The starting design was a nanobody modelled against a largely helical surface of a MerR family transcriptional regulator from Azonexaceae.

Target sequence: MSDDVQSPPAATFGISDLAREFGITPRTIRFWEDQGILAPQREGQKRIFARRDRARLKMALRGKRLGLTLAEIKDLIDMYGSTADETPQLQQCLRLMAKRRQVLQQQREDIEAMLAELDQFERQCREILTRRDAGHDHR

Starting nanobody: QVQLQESGGGLVQPGGSLRLSCAASGSNISYYDVGWYRQAPGKQREPVAISSDEGRLWYAEPVKGRFTISRDNAQNKVYLQMNSLKPEDTAVYYCWLENVLIFRESWGQGTQVTVSS

Residues are numbered sequentially along each chain, not by an antibody scheme. The binder's Asp33, Asp53, Glu54, Glu98 and Glu105 faced a basic stretch of the target made up of Arg51, Arg54, Lys58, Arg62 and Arg65. A hydrophobic run in CDR3, from Val100 to Phe103, lay against target residues including Ala55, Met59, Tyr80 and Leu90, while the framework leaned on the target's N-terminal loop. All structures here are computed, and every outcome reflects a prediction about the interface rather than a measured affinity.

The first variant carried D53Y in CDR2, where the aspartate had formed salt bridges with the target's Lys58 and Arg62. It scored below the starting design and was set aside. The variant could not be placed reliably on the target, but a neutral ring was probably a poor exchange for a carboxylate between basic side chains.

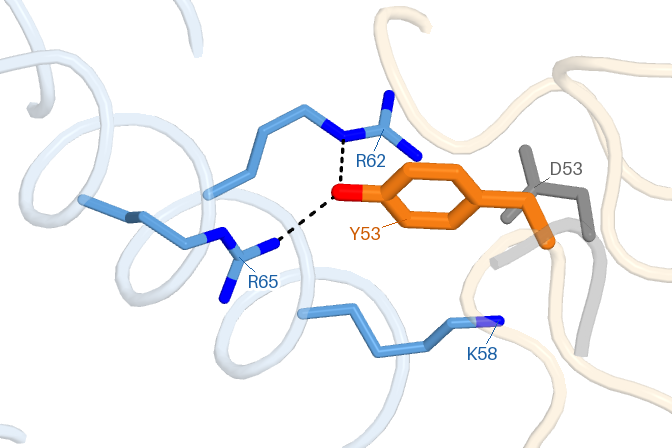
D53Y is shown beside the target's Lys58, Arg62 and Arg65, with the old side chain in gray, the new one in orange and target residues in blue. Only one of the repeated predictions is pictured each time, with dashes for its possible hydrogen bonds; some don't hold up in repeat predictions, and the text doesn't count them.

In CDR1, D33L replaced an aspartate that paired with the target's Arg54 and Lys58. The modelled interaction got weaker, so the starting design stayed. No dependable binding geometry emerged. Leucine has roughly the shape of aspartate but cannot balance a charge or accept a hydrogen bond, which may explain the loss.

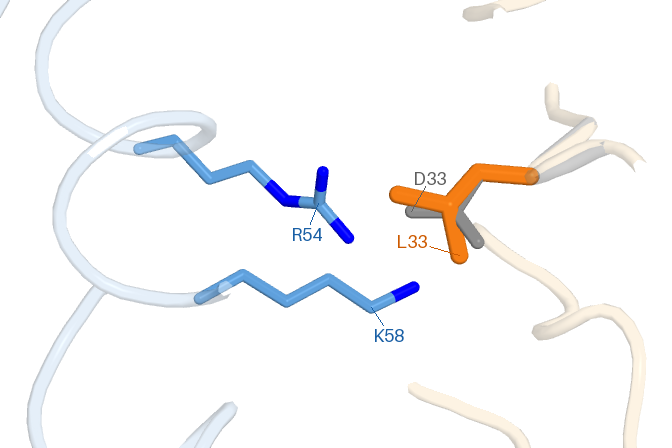
D33L is shown with the target's Arg54 and Lys58, the variant superimposed on the earlier design's pose.

E98Q changed a CDR3 glutamate that made a salt bridge with the target's Arg54. This variant came out far ahead in the prediction and became the best design so far. Gln98 held Arg54 through a hydrogen bond, and new packing appeared elsewhere, with the binder's Gln44, Arg45 and Trp58 meeting the target's Ala10, Pro9 and Asp17, respectively. Since the binder's Asp33 already paired with Arg54, another carboxylate may have been redundant, and an amide could keep the polar contact at a lower cost of burial.

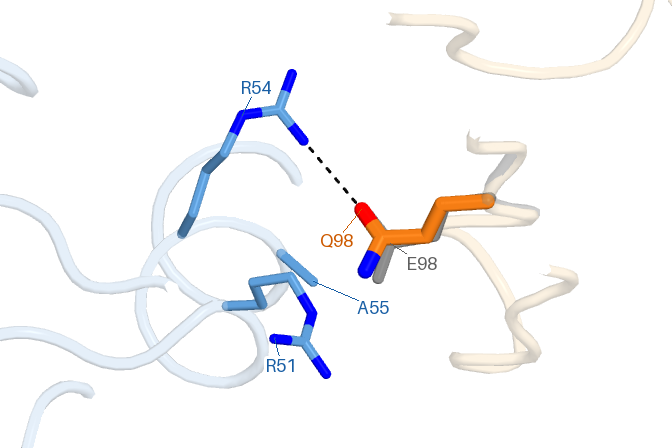
E98Q is shown with the target's Arg51, Arg54 and Ala55.

On that background, D33N was combined with I102Y in CDR3. Asp33 had bridged to the target's Arg54 and Lys58, and Ile102 had rested against the target's Glu86 and Leu90. The pair was predicted to diminish binding greatly and was dropped. The model gave no trustworthy placement. Lost charge at position 33, added bulk at 102, or both could have been responsible.

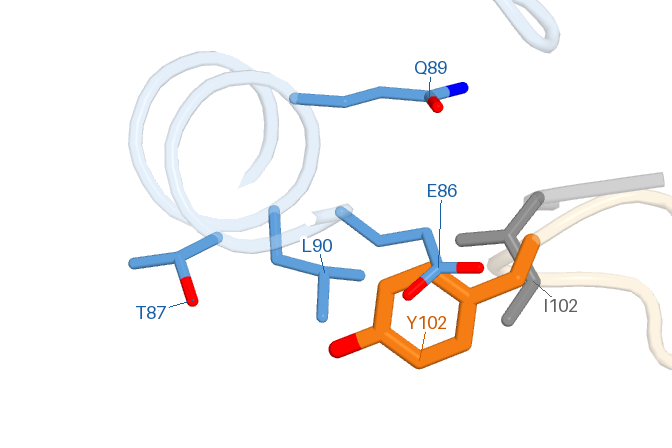
I102Y is shown with the target's Glu86, Thr87, Gln89 and Leu90, the variant overlaid on the earlier design's pose.

Another variant paired R56K in CDR2 with N99F in CDR3. Arg56 had lain against the target's Phe22, whereas Asn99 had no consistent partner. It scored below the best design so far and was not kept. Lys56 only grazed the target's Glu21 and Phe22, and Phe99 hardly reached the target's Leu90. The binder also lost the hydrogen bond from Gln98 to Arg54, along with the packing of its Gln44 on Ala10 and its Val100 on Ala55. Losses on both sides of position 99 suggest that the phenylalanine disturbed CDR3, though this variant did not separate the two substitutions.

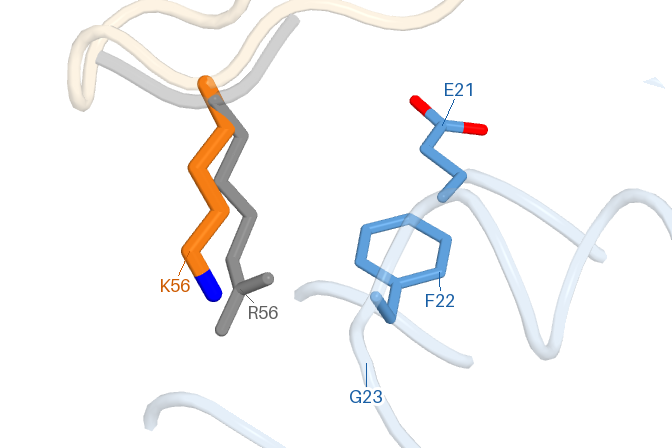
R56K is shown with the target's Glu21, Phe22 and Gly23.

V100T and E105Y were made together in CDR3. Val100 had nestled among the target's Ala55, Lys58 and Met59, with a backbone hydrogen bond to Tyr80, and Glu105 had packed and formed a salt bridge with the target's Arg51. The modelled interaction became much weaker, and both were discarded. With the pose uncertain, the cause is a guess: a hydroxyl in a mostly nonpolar spot and the removal of a charge partner for Arg51 are both plausible.

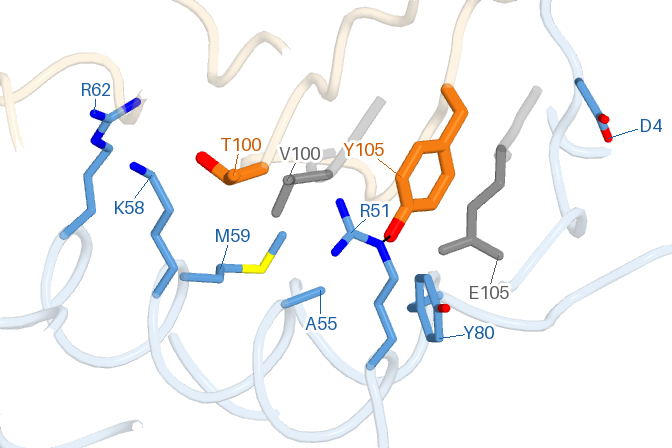
V100T and E105Y are shown with target residues including Arg51, Ala55, Lys58, Met59 and Tyr80.

Next came S30K in CDR1 with Y59S in CDR2. Ser30 had made no persistent contact, and Tyr59 had hydrogen-bonded to the target's Arg20 through its backbone. The pair was predicted to boost binding, and both joined E98Q in the best design so far. Lys30 likewise found no regular partner, and Ser59 kept the same backbone bond. Elsewhere, the binder's Glu54 gained packing on the target's Lys58, and the binder's Gln44 moved from the target's Ala10 to Pro9, which the binder's Arg45 released. These small shifts do not explain the gain, and neither substitution can be credited alone.

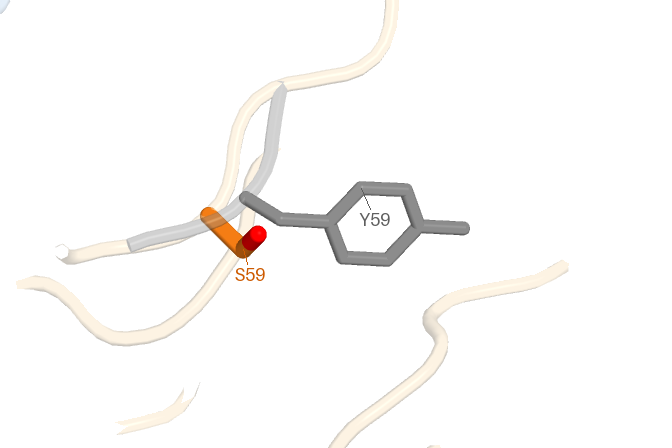
Y59S is shown with no target residue near enough to be drawn.

S52Q lengthened a CDR2 serine that had only brushed the target's Lys58. The modelled interaction got stronger, and the substitution was carried forward. Gln52 hydrogen-bonded to the target's Glu21 and packed against its Phe22 and Lys58. The binder's Ile50 also came against Glu21, although the binder's Glu54 gave up its packing on Lys58. Glutamine probably filled space that serine was too short to reach, with an amide suited to the charged surroundings.

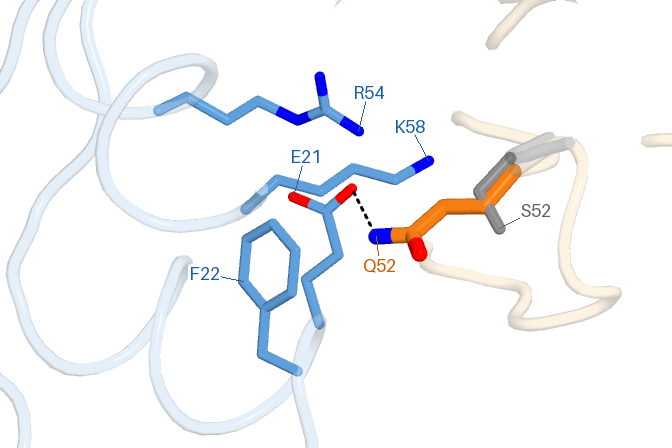
S52Q is shown with the target's Glu21, Phe22, Arg54 and Lys58.

R56N replaced the CDR2 arginine, which by then both lay against the target's Phe22 and hydrogen-bonded to its backbone. The variant fell far behind in the prediction and was dropped. Asn56 made no lasting contact, and its neighbours loosened too: Ile50 left the target's Glu21, while Trp58 and Ser59 lost their hydrogen bonds to the target's Asp17 and Arg20. Asparagine was presumably too short to hold this edge of CDR2 down.

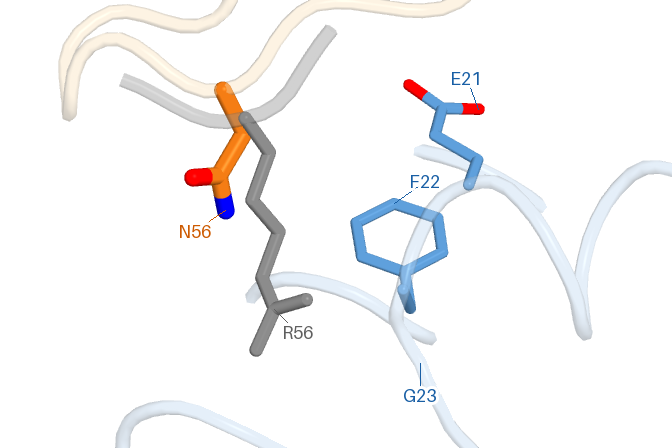
R56N is shown with the target's Glu21, Phe22 and Gly23.

Two residues along, W58P exchanged a tryptophan that spread across the target's Phe13, Asp17, Arg20 and Glu21 and hydrogen-bonded to the backbone of Asp17. It scored far below the best design so far, so tryptophan stayed. Pro58 did not engage the target consistently, and the target's Arg20 lost its backbone bond to the binder's Ser59 and its salt bridge to the binder's Glu61. A close approach of like charges between Arg20 and the binder's Lys64 also vanished, evidently without compensating. Proline offers none of the indole's broad surface and may also have distorted the strand.

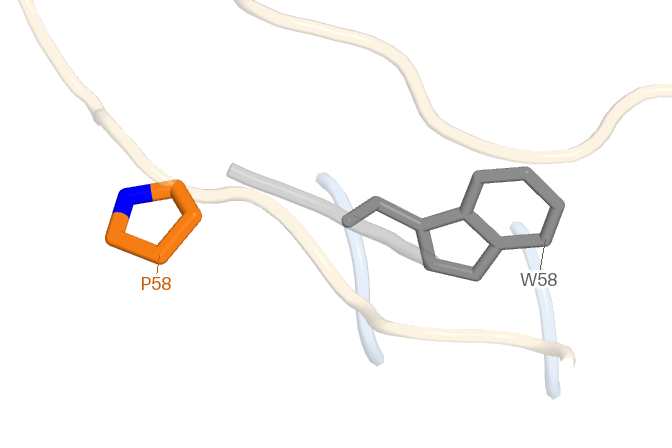
W58P is shown with the old binder superimposed on the new pose and no target residue close enough to be drawn.

Back in CDR3, L101R was tried with I102Y. Leu101 had touched the target's Met59 and Leu90 and made a backbone hydrogen bond to Gln89, while Ile102 sat against the target's Glu86 and Leu90. Together they were predicted to diminish binding sharply, and neither was kept. Arg101 lay instead on the target's Tyr80, which Tyr102 only skimmed. The binder's Asp33, Trp96 and Gln98 picked up contacts around the target's Arg51 and Arg54, but the binder's Gln52, Arg56 and Phe103 lost others. The patch around Leu90 seems to prefer compact aliphatic side chains, although I102Y was never tested alone and the blame cannot be divided.

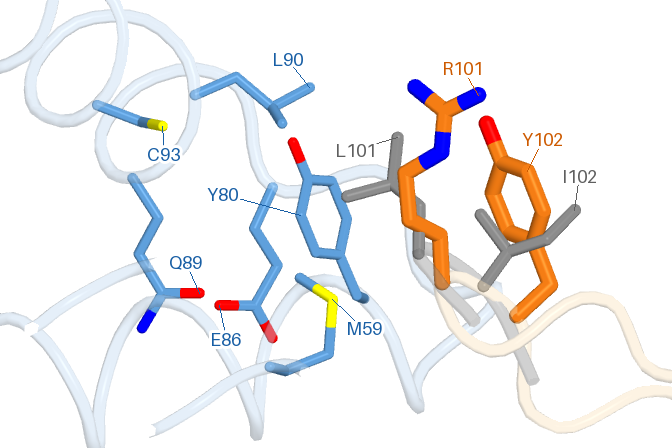
L101R and I102Y are shown with the target's Met59, Tyr80, Glu86, Gln89, Leu90 and Cys93.

D33L was then made on the current background, where Asp33 still bridged to the target's Arg54 and Lys58 but also sat near the like-charged Glu21 of the target. The modelled interaction got much weaker, and aspartate was retained. Again the variant had no reliable placement. Any relief of repulsion was apparently outweighed by losing the salt bridges, in keeping with every variant that removed this charge.

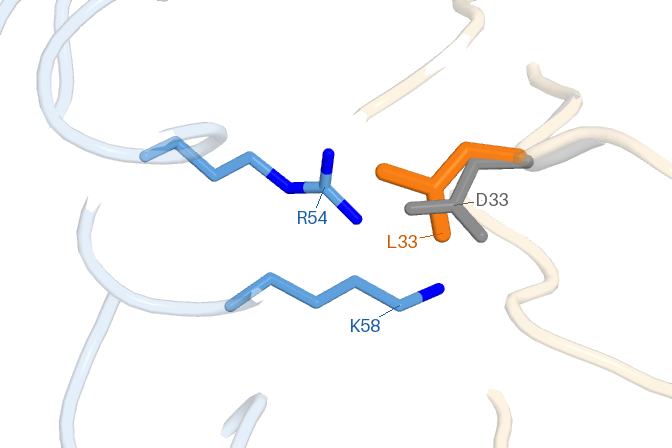
D33L is shown beside the target's Arg54 and Lys58, with the variant laid over the earlier design's pose.

F103L trimmed a CDR3 ring that contacted the target's Arg51, Arg52, Ala55 and Tyr80. The prediction was essentially unchanged, and the best design so far kept its phenylalanine. Leu103 still packed against Arg52 and Tyr80, which suggests that hydrophobic bulk there mattered more than aromaticity.

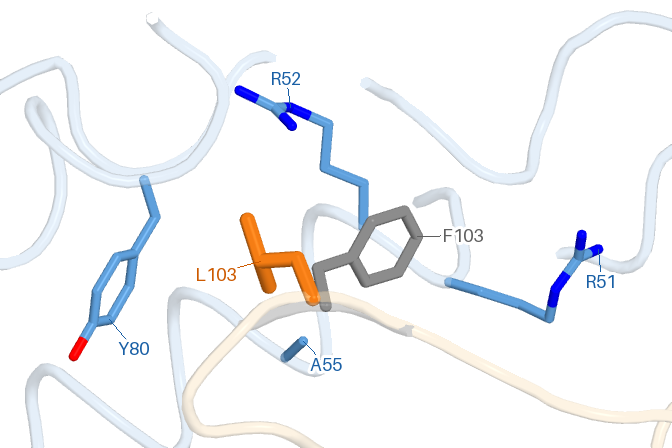
F103L is shown with the target's Arg51, Arg52, Ala55 and Tyr80.

At the base of CDR3, W96E replaced a tryptophan that made only glancing contact with the target's Arg51 and Arg54. It came out behind in the prediction and was not adopted. Glu96 did form a salt bridge with Arg51, but the binder's Phe103 lost its packing on that arginine, and the binder's Gln52 came off the target's Lys58. The tryptophan may have been supporting the binder's own loops, a role that a new ion pair could not replace.

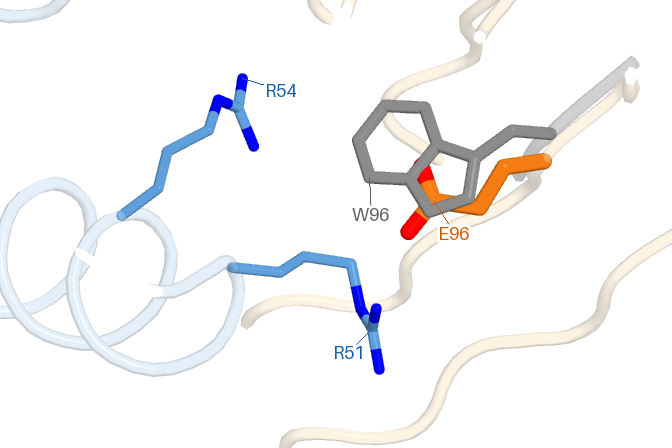
W96E is shown with the target's Arg51 and Arg54.

R56T and S59D were combined in CDR2, where Arg56 held the target's Phe22 and the backbone of Ser59 bonded to the target's Arg20. This variant scored below the best design so far and was set aside. Asp59 kept the backbone bond and added a salt bridge to Arg20, and the binder's Glu54 gained one to the target's Lys58. Thr56, however, scarcely met the target's Glu21, and the binder's Ile50 lost its packing there. Given the R56N result, shortening position 56 may have cost more than the new bridges returned, though S59D was not tested separately.

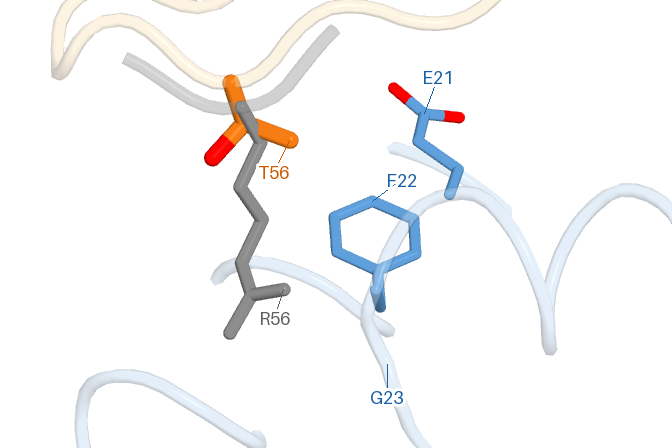
R56T is shown with the target's Glu21, Phe22 and Gly23.

R56K was also made alone, replacing the arginine that packed against the target's Phe22 and bonded to its backbone. It came out about level in the prediction, so arginine remained. Lys56 preserved the hydrogen bond without the packing, so a long, positively charged donor appeared sufficient. That points toward N99F as the trouble in the earlier pairing, although the background had changed in between.

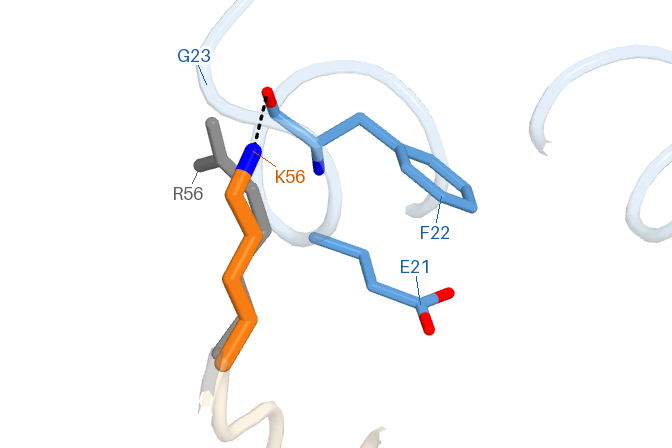
R56K is shown beside the target's Glu21, Phe22 and Gly23.

The best design overall carried S30K, S52Q, Y59S and E98Q. It scored far above the starting design, and its interface was predicted with confidence.

Final nanobody: QVQLQESGGGLVQPGGSLRLSCAASGSNIKYYDVGWYRQAPGKQREPVAISQDEGRLWSAEPVKGRFTISRDNAQNKVYLQMNSLKPEDTAVYYCWLQNVLIFRESWGQGTQVTVSS

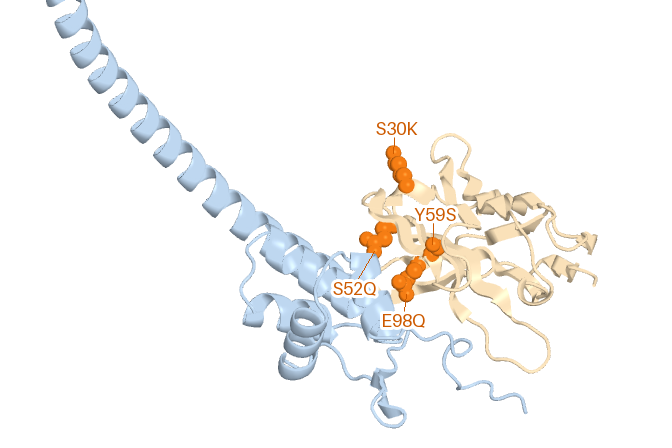
The whole final complex is shown with the target in pale blue, the binder in pale orange and the side chains that differ from the start as orange spheres.

Against this target, the predictions favored a binder that met the basic stretch with well-placed acids: Asp33 against the target's Arg54 and Lys58, and Asp53 against its Lys58 and Arg62. The binder's Glu54 and Glu105 extended that pattern, though neither was tested alone. More negative charge was not always preferred, since glutamine scored far above glutamate at binder position 98 and tryptophan scored above glutamate at 96.

Around the target's Phe13 and its segment from Asp17 to Phe22, the predictions favored reach and surface from CDR2: glutamine at 52, arginine or lysine at 56, and tryptophan at 58. Lys30 and Ser59 were favored as a pair, for reasons the contacts left unclear. In CDR3, the preferred designs kept aliphatic side chains at 100 to 102 against the target's Ala55, Met59 and Leu90, with either phenylalanine or leucine at 103. The changes to avoid, as modelled, were removing the charge at 33 or 53, shortening 56 and putting proline at 58. On the weaker evidence of paired substitutions, the same went for polar or bulky replacements from 99 to 102.